# Nanobody design against a DUF721 domain-containing protein

The target is a DUF721 domain-containing protein from Bacteroidota.

Target sequence: MAKRPNLRDMGDVMQQITGHLKDRPGFHLAACNQALHQLLGEGNHAGIRKVHLRDNTLVLYLKSDALRHELSMQKTHLLVAINESLDGVMTLEGVELK

Starting nanobody, numbered sequentially along the chain: QVQLQESGGGLVQAGGSLRLSCAASEHISGIRIAGWFRQAPGKEREFVAAILVSSGRTYYADSVKGRFTISRDNAKRTQYLQMSSLKPEDTAVYYCAAAKGSSGIFLLSDADYWGQGTQVTVSS

All structures and binding outcomes here are computed predictions, and none has been measured.

## Trial 1: F106L

Binder Phe106, in CDR3, hydrogen-bonds through its backbone to target Gln74. If F106L is introduced, the predicted verdict for binding is essentially no change, and the starting design remains the current lead.

Leucine keeps the bond, which probably explains the tolerance, since a backbone bond needs no aromatic ring. Elsewhere, the binder gains contacts with target His69 and Leu39 and loses some with Asn44 and Glu70.

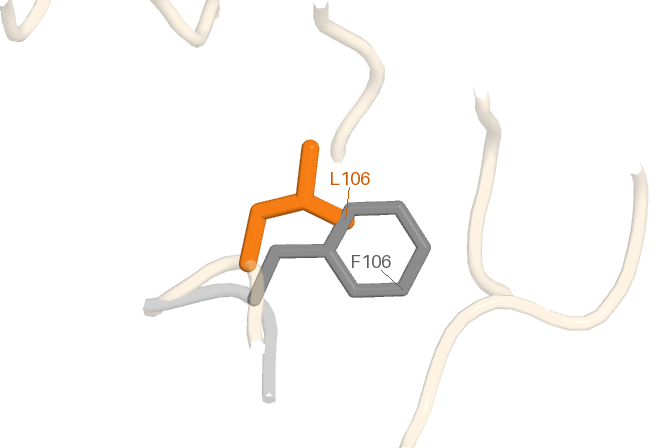
F106L, with no target residue near enough to draw; close-ups show the old side chain in gray, the new one in orange and target residues in blue. Throughout, dashed lines are the polar contacts of just the one model drawn; the description keeps to bonds found in a majority of the models.

## Trial 2: Y59W/S102T

Binder Tyr59, in CDR2, rests against target His77, while Ser102 in CDR3 grazes target Leu39 and Leu40. Carrying Y59W/S102T, the binder is improved in predicted binding and becomes the current lead.

Trp59 still meets His77, and also lies against target Gln74 and hydrogen-bonds to it. Thr102 only brushes Leu39. The indole, with its broad face and NH donor, is the likelier source of the gain, although this trial does not separate the substitutions.

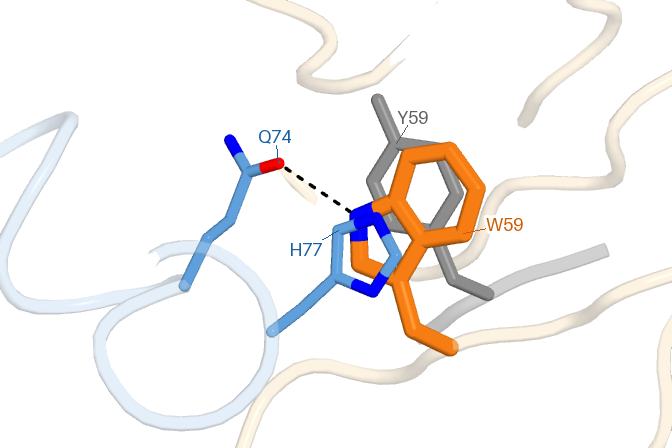
Y59W with target Gln74 and His77.

## Trial 3: G104A

The backbone of binder Gly104, in CDR3, hydrogen-bonds to target His77. G104A versus the current lead: about equivalent in modelled binding, so it is not kept.

Ala104 retains that bond, touches target Leu39 and bonds to its backbone. Binder Ile105 loses contact with target Gln74, which may offset these additions.

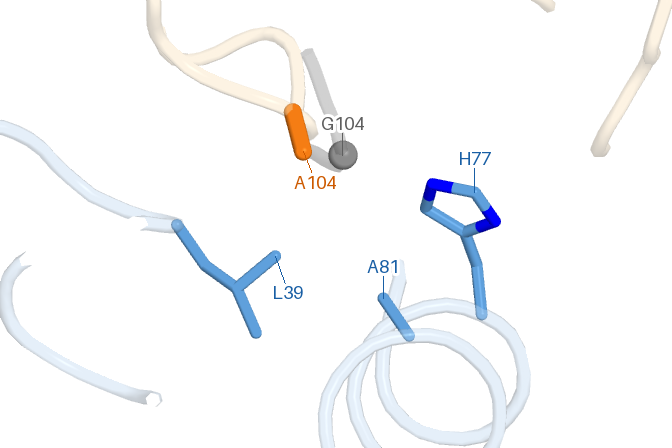
G104A with target Leu39, His77 and Ala81.

## Trial 4: L107W

Binder Leu107, in CDR3, sits against target Asn44 and Glu70. What L107W does to predicted binding is reduce it sharply, and leucine stays.

The variant cannot be placed reliably on the target, so its contacts are unknown. The rigid indole may be too large for the space that leucine occupies.

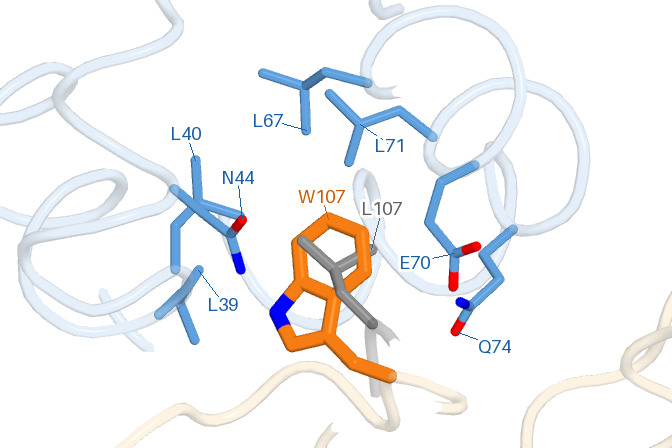
L107W with nearby target residues, including Asn44, Leu67, Glu70 and Leu71.

## Trial 5: R57H/W59T

In the binder's CDR2, Arg57 forms a salt bridge with target Glu84, and Trp59 engages target Gln74 and His77. For this binder, R57H/W59T greatly hinders predicted binding and is dropped.

His57 loses the salt bridge and only skims His77. Thr59 touches His77 but not Gln74, while binder Ile105 gains contact with target Leu39. Histidine is shorter than arginine and mostly neutral, and threonine offers little surface, so either substitution could be responsible.

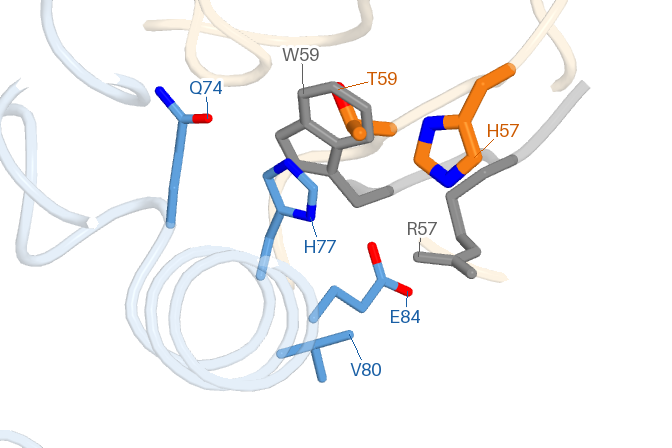
R57H/W59T with target Gln74, His77, Val80 and Glu84.

## Trial 6: I105V

Binder Ile105, in CDR3, lies against target Gln74 and Leu78. The computed call on I105V: better, and this variant becomes the current lead.

Val105 contacts target Leu39 instead. Valine is still branched and hydrophobic but one carbon smaller, which may let the loop settle more comfortably beside that leucine.

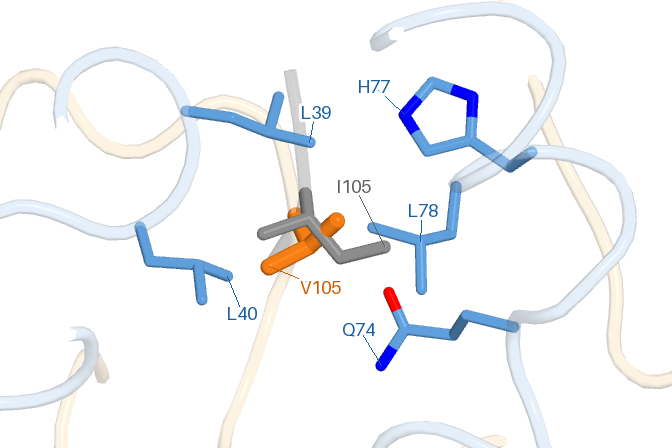
I105V with target Leu39, Leu40, Gln74, His77 and Leu78.

## Trial 7: W59L

Binder Trp59 covers target Gln74 and His77 and hydrogen-bonds to the glutamine. If W59L is introduced, the predicted verdict for binding is severe impairment, so tryptophan stays.

Leu59 reaches only His77. Binder Gly104 loses its bond to that histidine, although binder Val105 now touches both Gln74 and His77. Hydrophobicity alone seems insufficient here, as leucine has neither the indole's reach nor its donor.

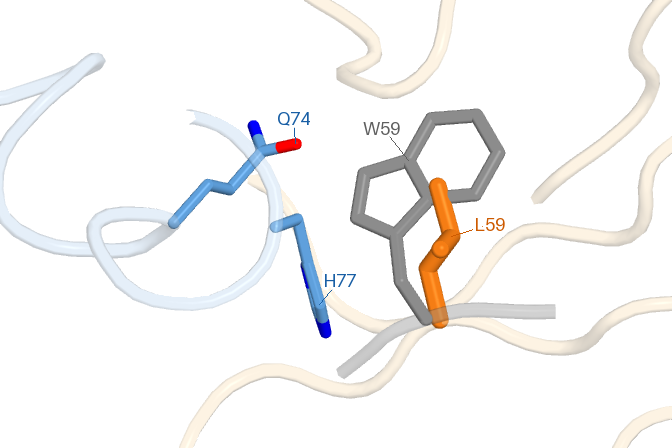
W59L with target Gln74 and His77.

## Trial 8: W59Q/L108H

Binder Trp59 spans target Gln74 and His77, while Leu108 in CDR3 leans on target Glu70 and makes a backbone hydrogen bond to it. Carrying W59Q/L108H, the binder is heavily impaired in predicted binding, and the current lead stands.

Gln59 touches and hydrogen-bonds to His77 but loses Gln74. His108 preserves the Glu70 contacts and adds a hydrogen bond, and other contacts appear with target Leu40, His69 and Thr76. New polar bonds, which compete with water, apparently cannot replace what is lost, though the blame cannot be divided between the substitutions.

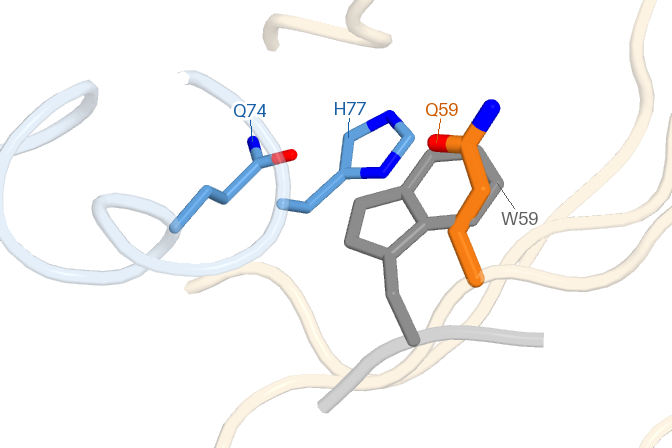
W59Q with target Gln74 and His77.

## Trial 9: W59Q/L107K

Binder Trp59 contacts target Gln74 and His77, and binder Leu107 contacts target Asn44 and Glu70. W59Q/L107K versus the current lead: predicted to be far weaker, and not adopted.

No dependable bound arrangement emerges. Losing the indole and placing a charge near target Leu67 and Leu71 are both plausible causes, even with acidic Glu70 close to the lysine.

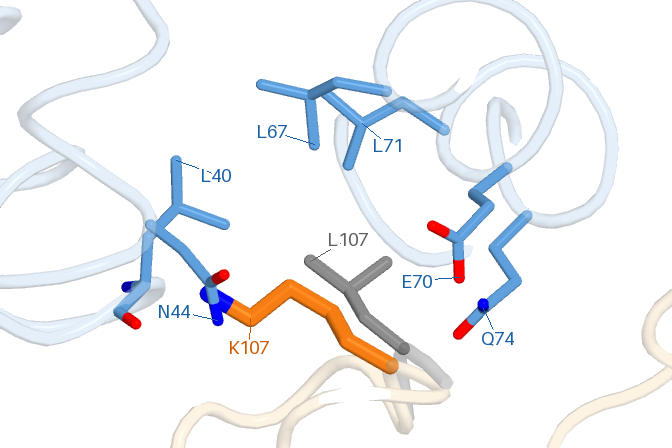
L107K overlaid on the earlier design's pose, with target residues including Asn44, Leu67, Glu70 and Leu71.

## Trial 10: G104L/V105D

In the current lead, Gly104 makes backbone hydrogen bonds to target Leu39 and His77, and binder Val105 rests on that leucine. What G104L/V105D does to expected binding is reduce it drastically, so neither substitution is kept.

The modelled complex is too uncertain to give contacts. Aspartate would put a charge against a hydrophobic surface, a likely penalty, but added bulk at position 104 may also contribute.

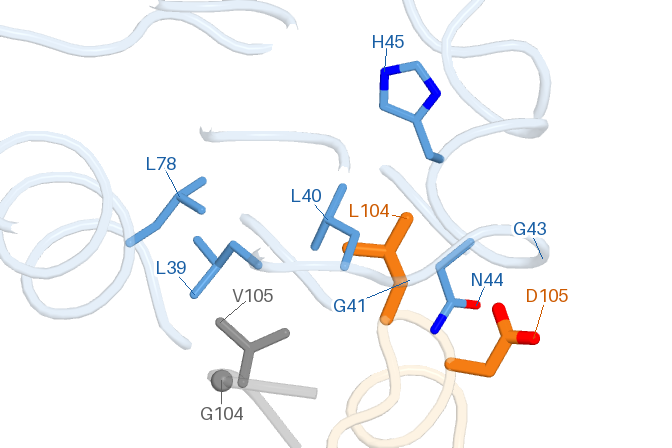
G104L/V105D overlaid on the earlier design's pose, with target residues including Leu39, Leu40 and Leu78.

## Trial 11: L108H/D110K

In the binder's CDR3, Leu108 contacts target Glu70 and Asp110 hydrogen-bonds to target Asn44. For this binder, L108H/D110K strongly hinders computed binding and is set aside.

His108 again adds a bond to Glu70. Lys110 loses the Asn44 bond and scarcely meets the target, and binder framework Glu46 parts from target Met73. Lysine's side chain cannot accept a hydrogen bond as aspartate's can, which may matter, but His108 could share the blame.

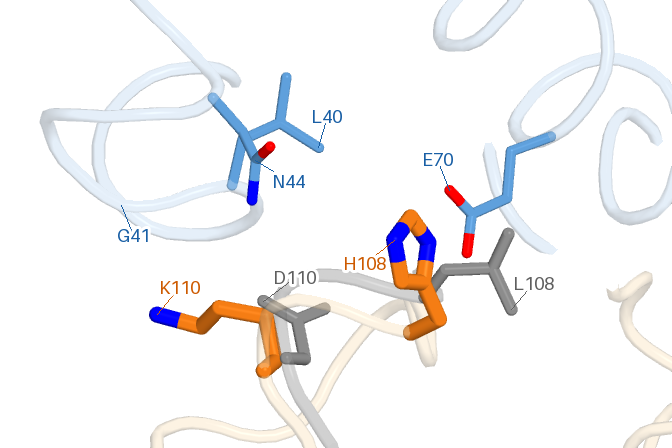
L108H/D110K with target Leu40, Gly41, Asn44 and Glu70.

## Trial 12: W59Y

W59Y restores the binder's original tyrosine where Trp59 engages target Gln74 and His77. The predicted call: far worse, so tryptophan remains.

Tyr59 touches only His77. Binder Asp62 gains a bond to target Thr76, and binder Val105 meets target Leu40, without making up the difference. Because Thr102 is still present, this reversal isolates the value of Trp59, which probably lies in its hold on Gln74.

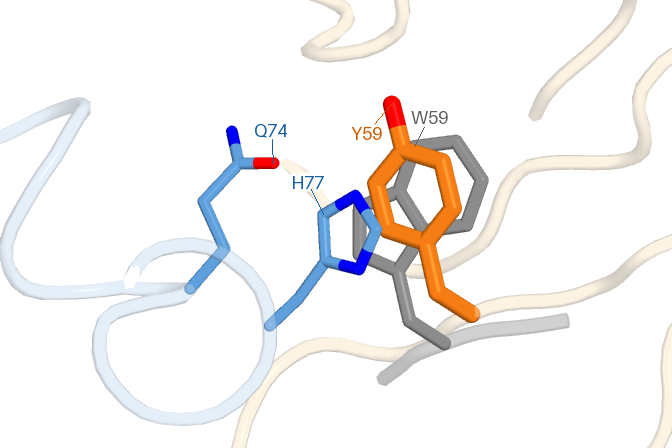
W59Y with target Gln74 and His77.

## Trial 13: G104S/D110L

Binder Gly104 bonds through its backbone to target Leu39 and His77, and binder Asp110 bonds to target Asn44. If G104S/D110L is introduced, the predicted verdict is a large impairment, and the current lead is retained.

The variant has no trustworthy placement on the target. Since position 104 tolerates alanine, replacing the polar Asp110 with leucine is the more suspect change, but neither substitution is tested alone.

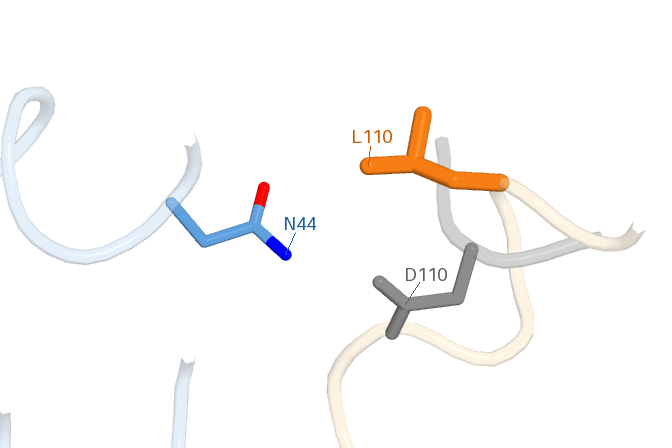
D110L overlaid on the earlier design's pose, with target Asn44.

## Trial 14: S103V

Binder Ser103, in CDR3, hydrogen-bonds to the backbone of target Leu39. Carrying S103V, the binder is about unchanged in predicted binding, and serine stays.

Val103 lacks the hydroxyl and only brushes target Leu39 and Leu40, while binder Val105 gains contact with target Gln74. The serine's bond appears either minor or readily compensated.

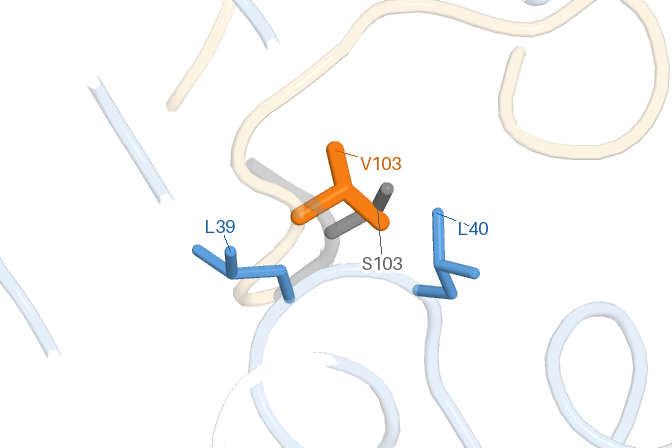
S103V with target Leu39 and Leu40.

## Trial 15: L108A/S109T

Binder Leu108 lies against target Glu70, and its CDR3 neighbor Ser109 hydrogen-bonds to target Asn44. L108A/S109T versus the current lead: weaker in the prediction, and not carried forward.

Ala108 keeps the backbone bond to Glu70 but loses the packing, and Thr109 no longer bonds to Asn44. Either alanine's smaller surface or a poorly oriented threonine hydroxyl could explain the decline.

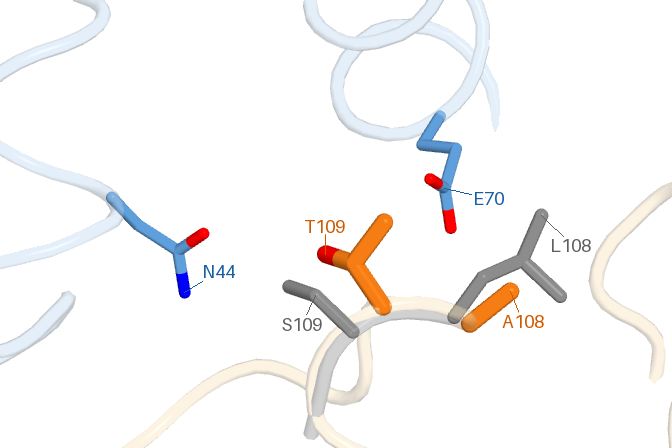
L108A/S109T with target Asn44 and Glu70.

## Trial 16: G104F

Binder Gly104 holds target Leu39 and His77 through backbone hydrogen bonds. What G104F does to modelled binding is essentially nothing, so glycine stays.

Phe104 preserves both bonds and adds contact with Leu39. As with alanine, the backbone seems to do the useful work, and extra side-chain contact brings no clear benefit.

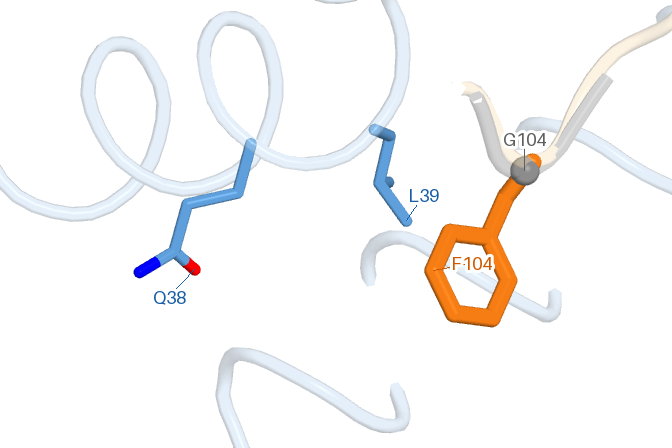
G104F with target Gln38 and Leu39.

## Trial 17: L107Y

Binder Leu107 nestles against target Asn44 and Glu70. For this binder, L107Y is predicted to hinder binding severely and is discarded.

No convincing complex is obtained. Together with the tryptophan result, this suggests that the site has too little room for a large aromatic side chain.

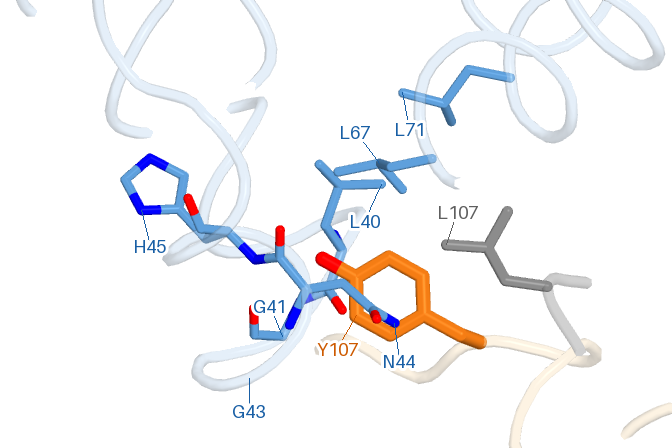
L107Y overlaid on the earlier design's pose, with target residues including Leu40, Asn44, Leu67 and Leu71.

## Trial 18: L107V

L107V shortens the binder side chain that touches target Asn44 and Glu70. The computed call: no real difference, and the current lead keeps leucine.

Val107 contacts only Glu70, and binder Ser109 loses its bond to Asn44. Binder Ser103 and Val105 gain contacts with target Leu40, perhaps in compensation. A smaller aliphatic residue appears to fit where large aromatics do not.

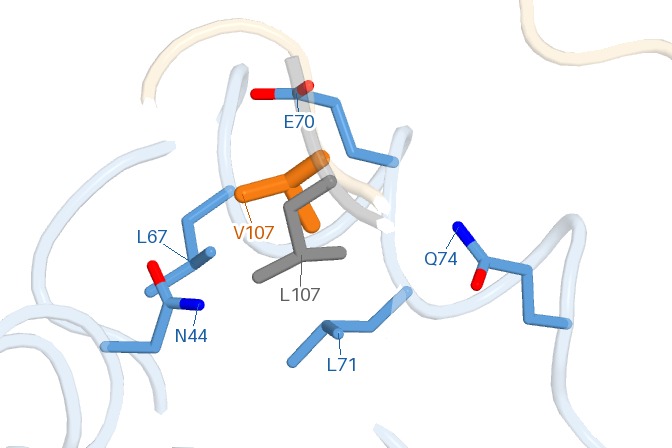
L107V with target Asn44, Leu67, Glu70, Leu71 and Gln74.

## The final design and what the target wants

The best design is the lead from trial 6, carrying Y59W/S102T/I105V. It is predicted to bind far better than the starting nanobody, with moderate confidence in the modelled interface.

Final sequence: QVQLQESGGGLVQAGGSLRLSCAASEHISGIRIAGWFRQAPGKEREFVAAILVSSGRTWYADSVKGRFTISRDNAKRTQYLQMSSLKPEDTAVYYCAAAKGTSGVFLLSDADYWGQGTQVTVSS

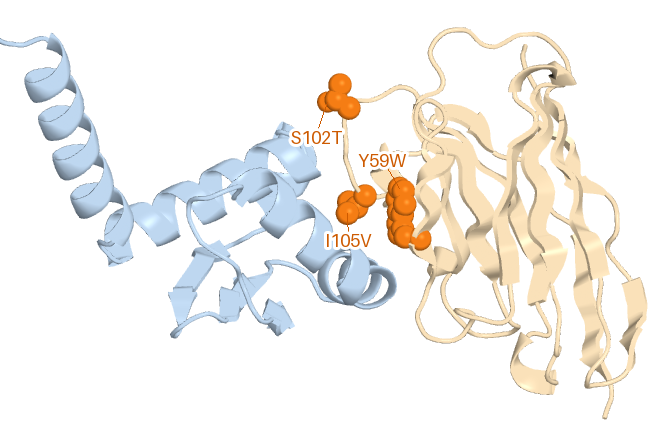
The final complex, with the target in pale blue, the binder in pale orange and the Y59W/S102T/I105V side chains as orange spheres.

The predictions favor a binder that grips this largely helical site with CDR2 and CDR3, while framework Glu46 and Phe47 rest near target Met73. The clearest preference is tryptophan at binder position 59, which spans target Gln74 and His77 as neither leucine nor tyrosine does. In CDR3, compact aliphatic side chains are favored: valine over isoleucine at 105, beside target Leu39, and leucine or valine at 107, beside target Glu70.

The predictions also support keeping binder Arg57 for target Glu84, Leu108 for target Glu70, and Ser109 and Asp110 for target Asn44, although these positions change only in paired substitutions. Binder positions 104 and 106 bond through the backbone and, like 103, tolerate the single substitutions tried.

The changes to avoid, as modelled, are replacing Trp59 and putting a large aromatic at 107. Less certainly, the predictions also disfavor a charge at 105 or 107, histidine at 108, and lysine or leucine at 110.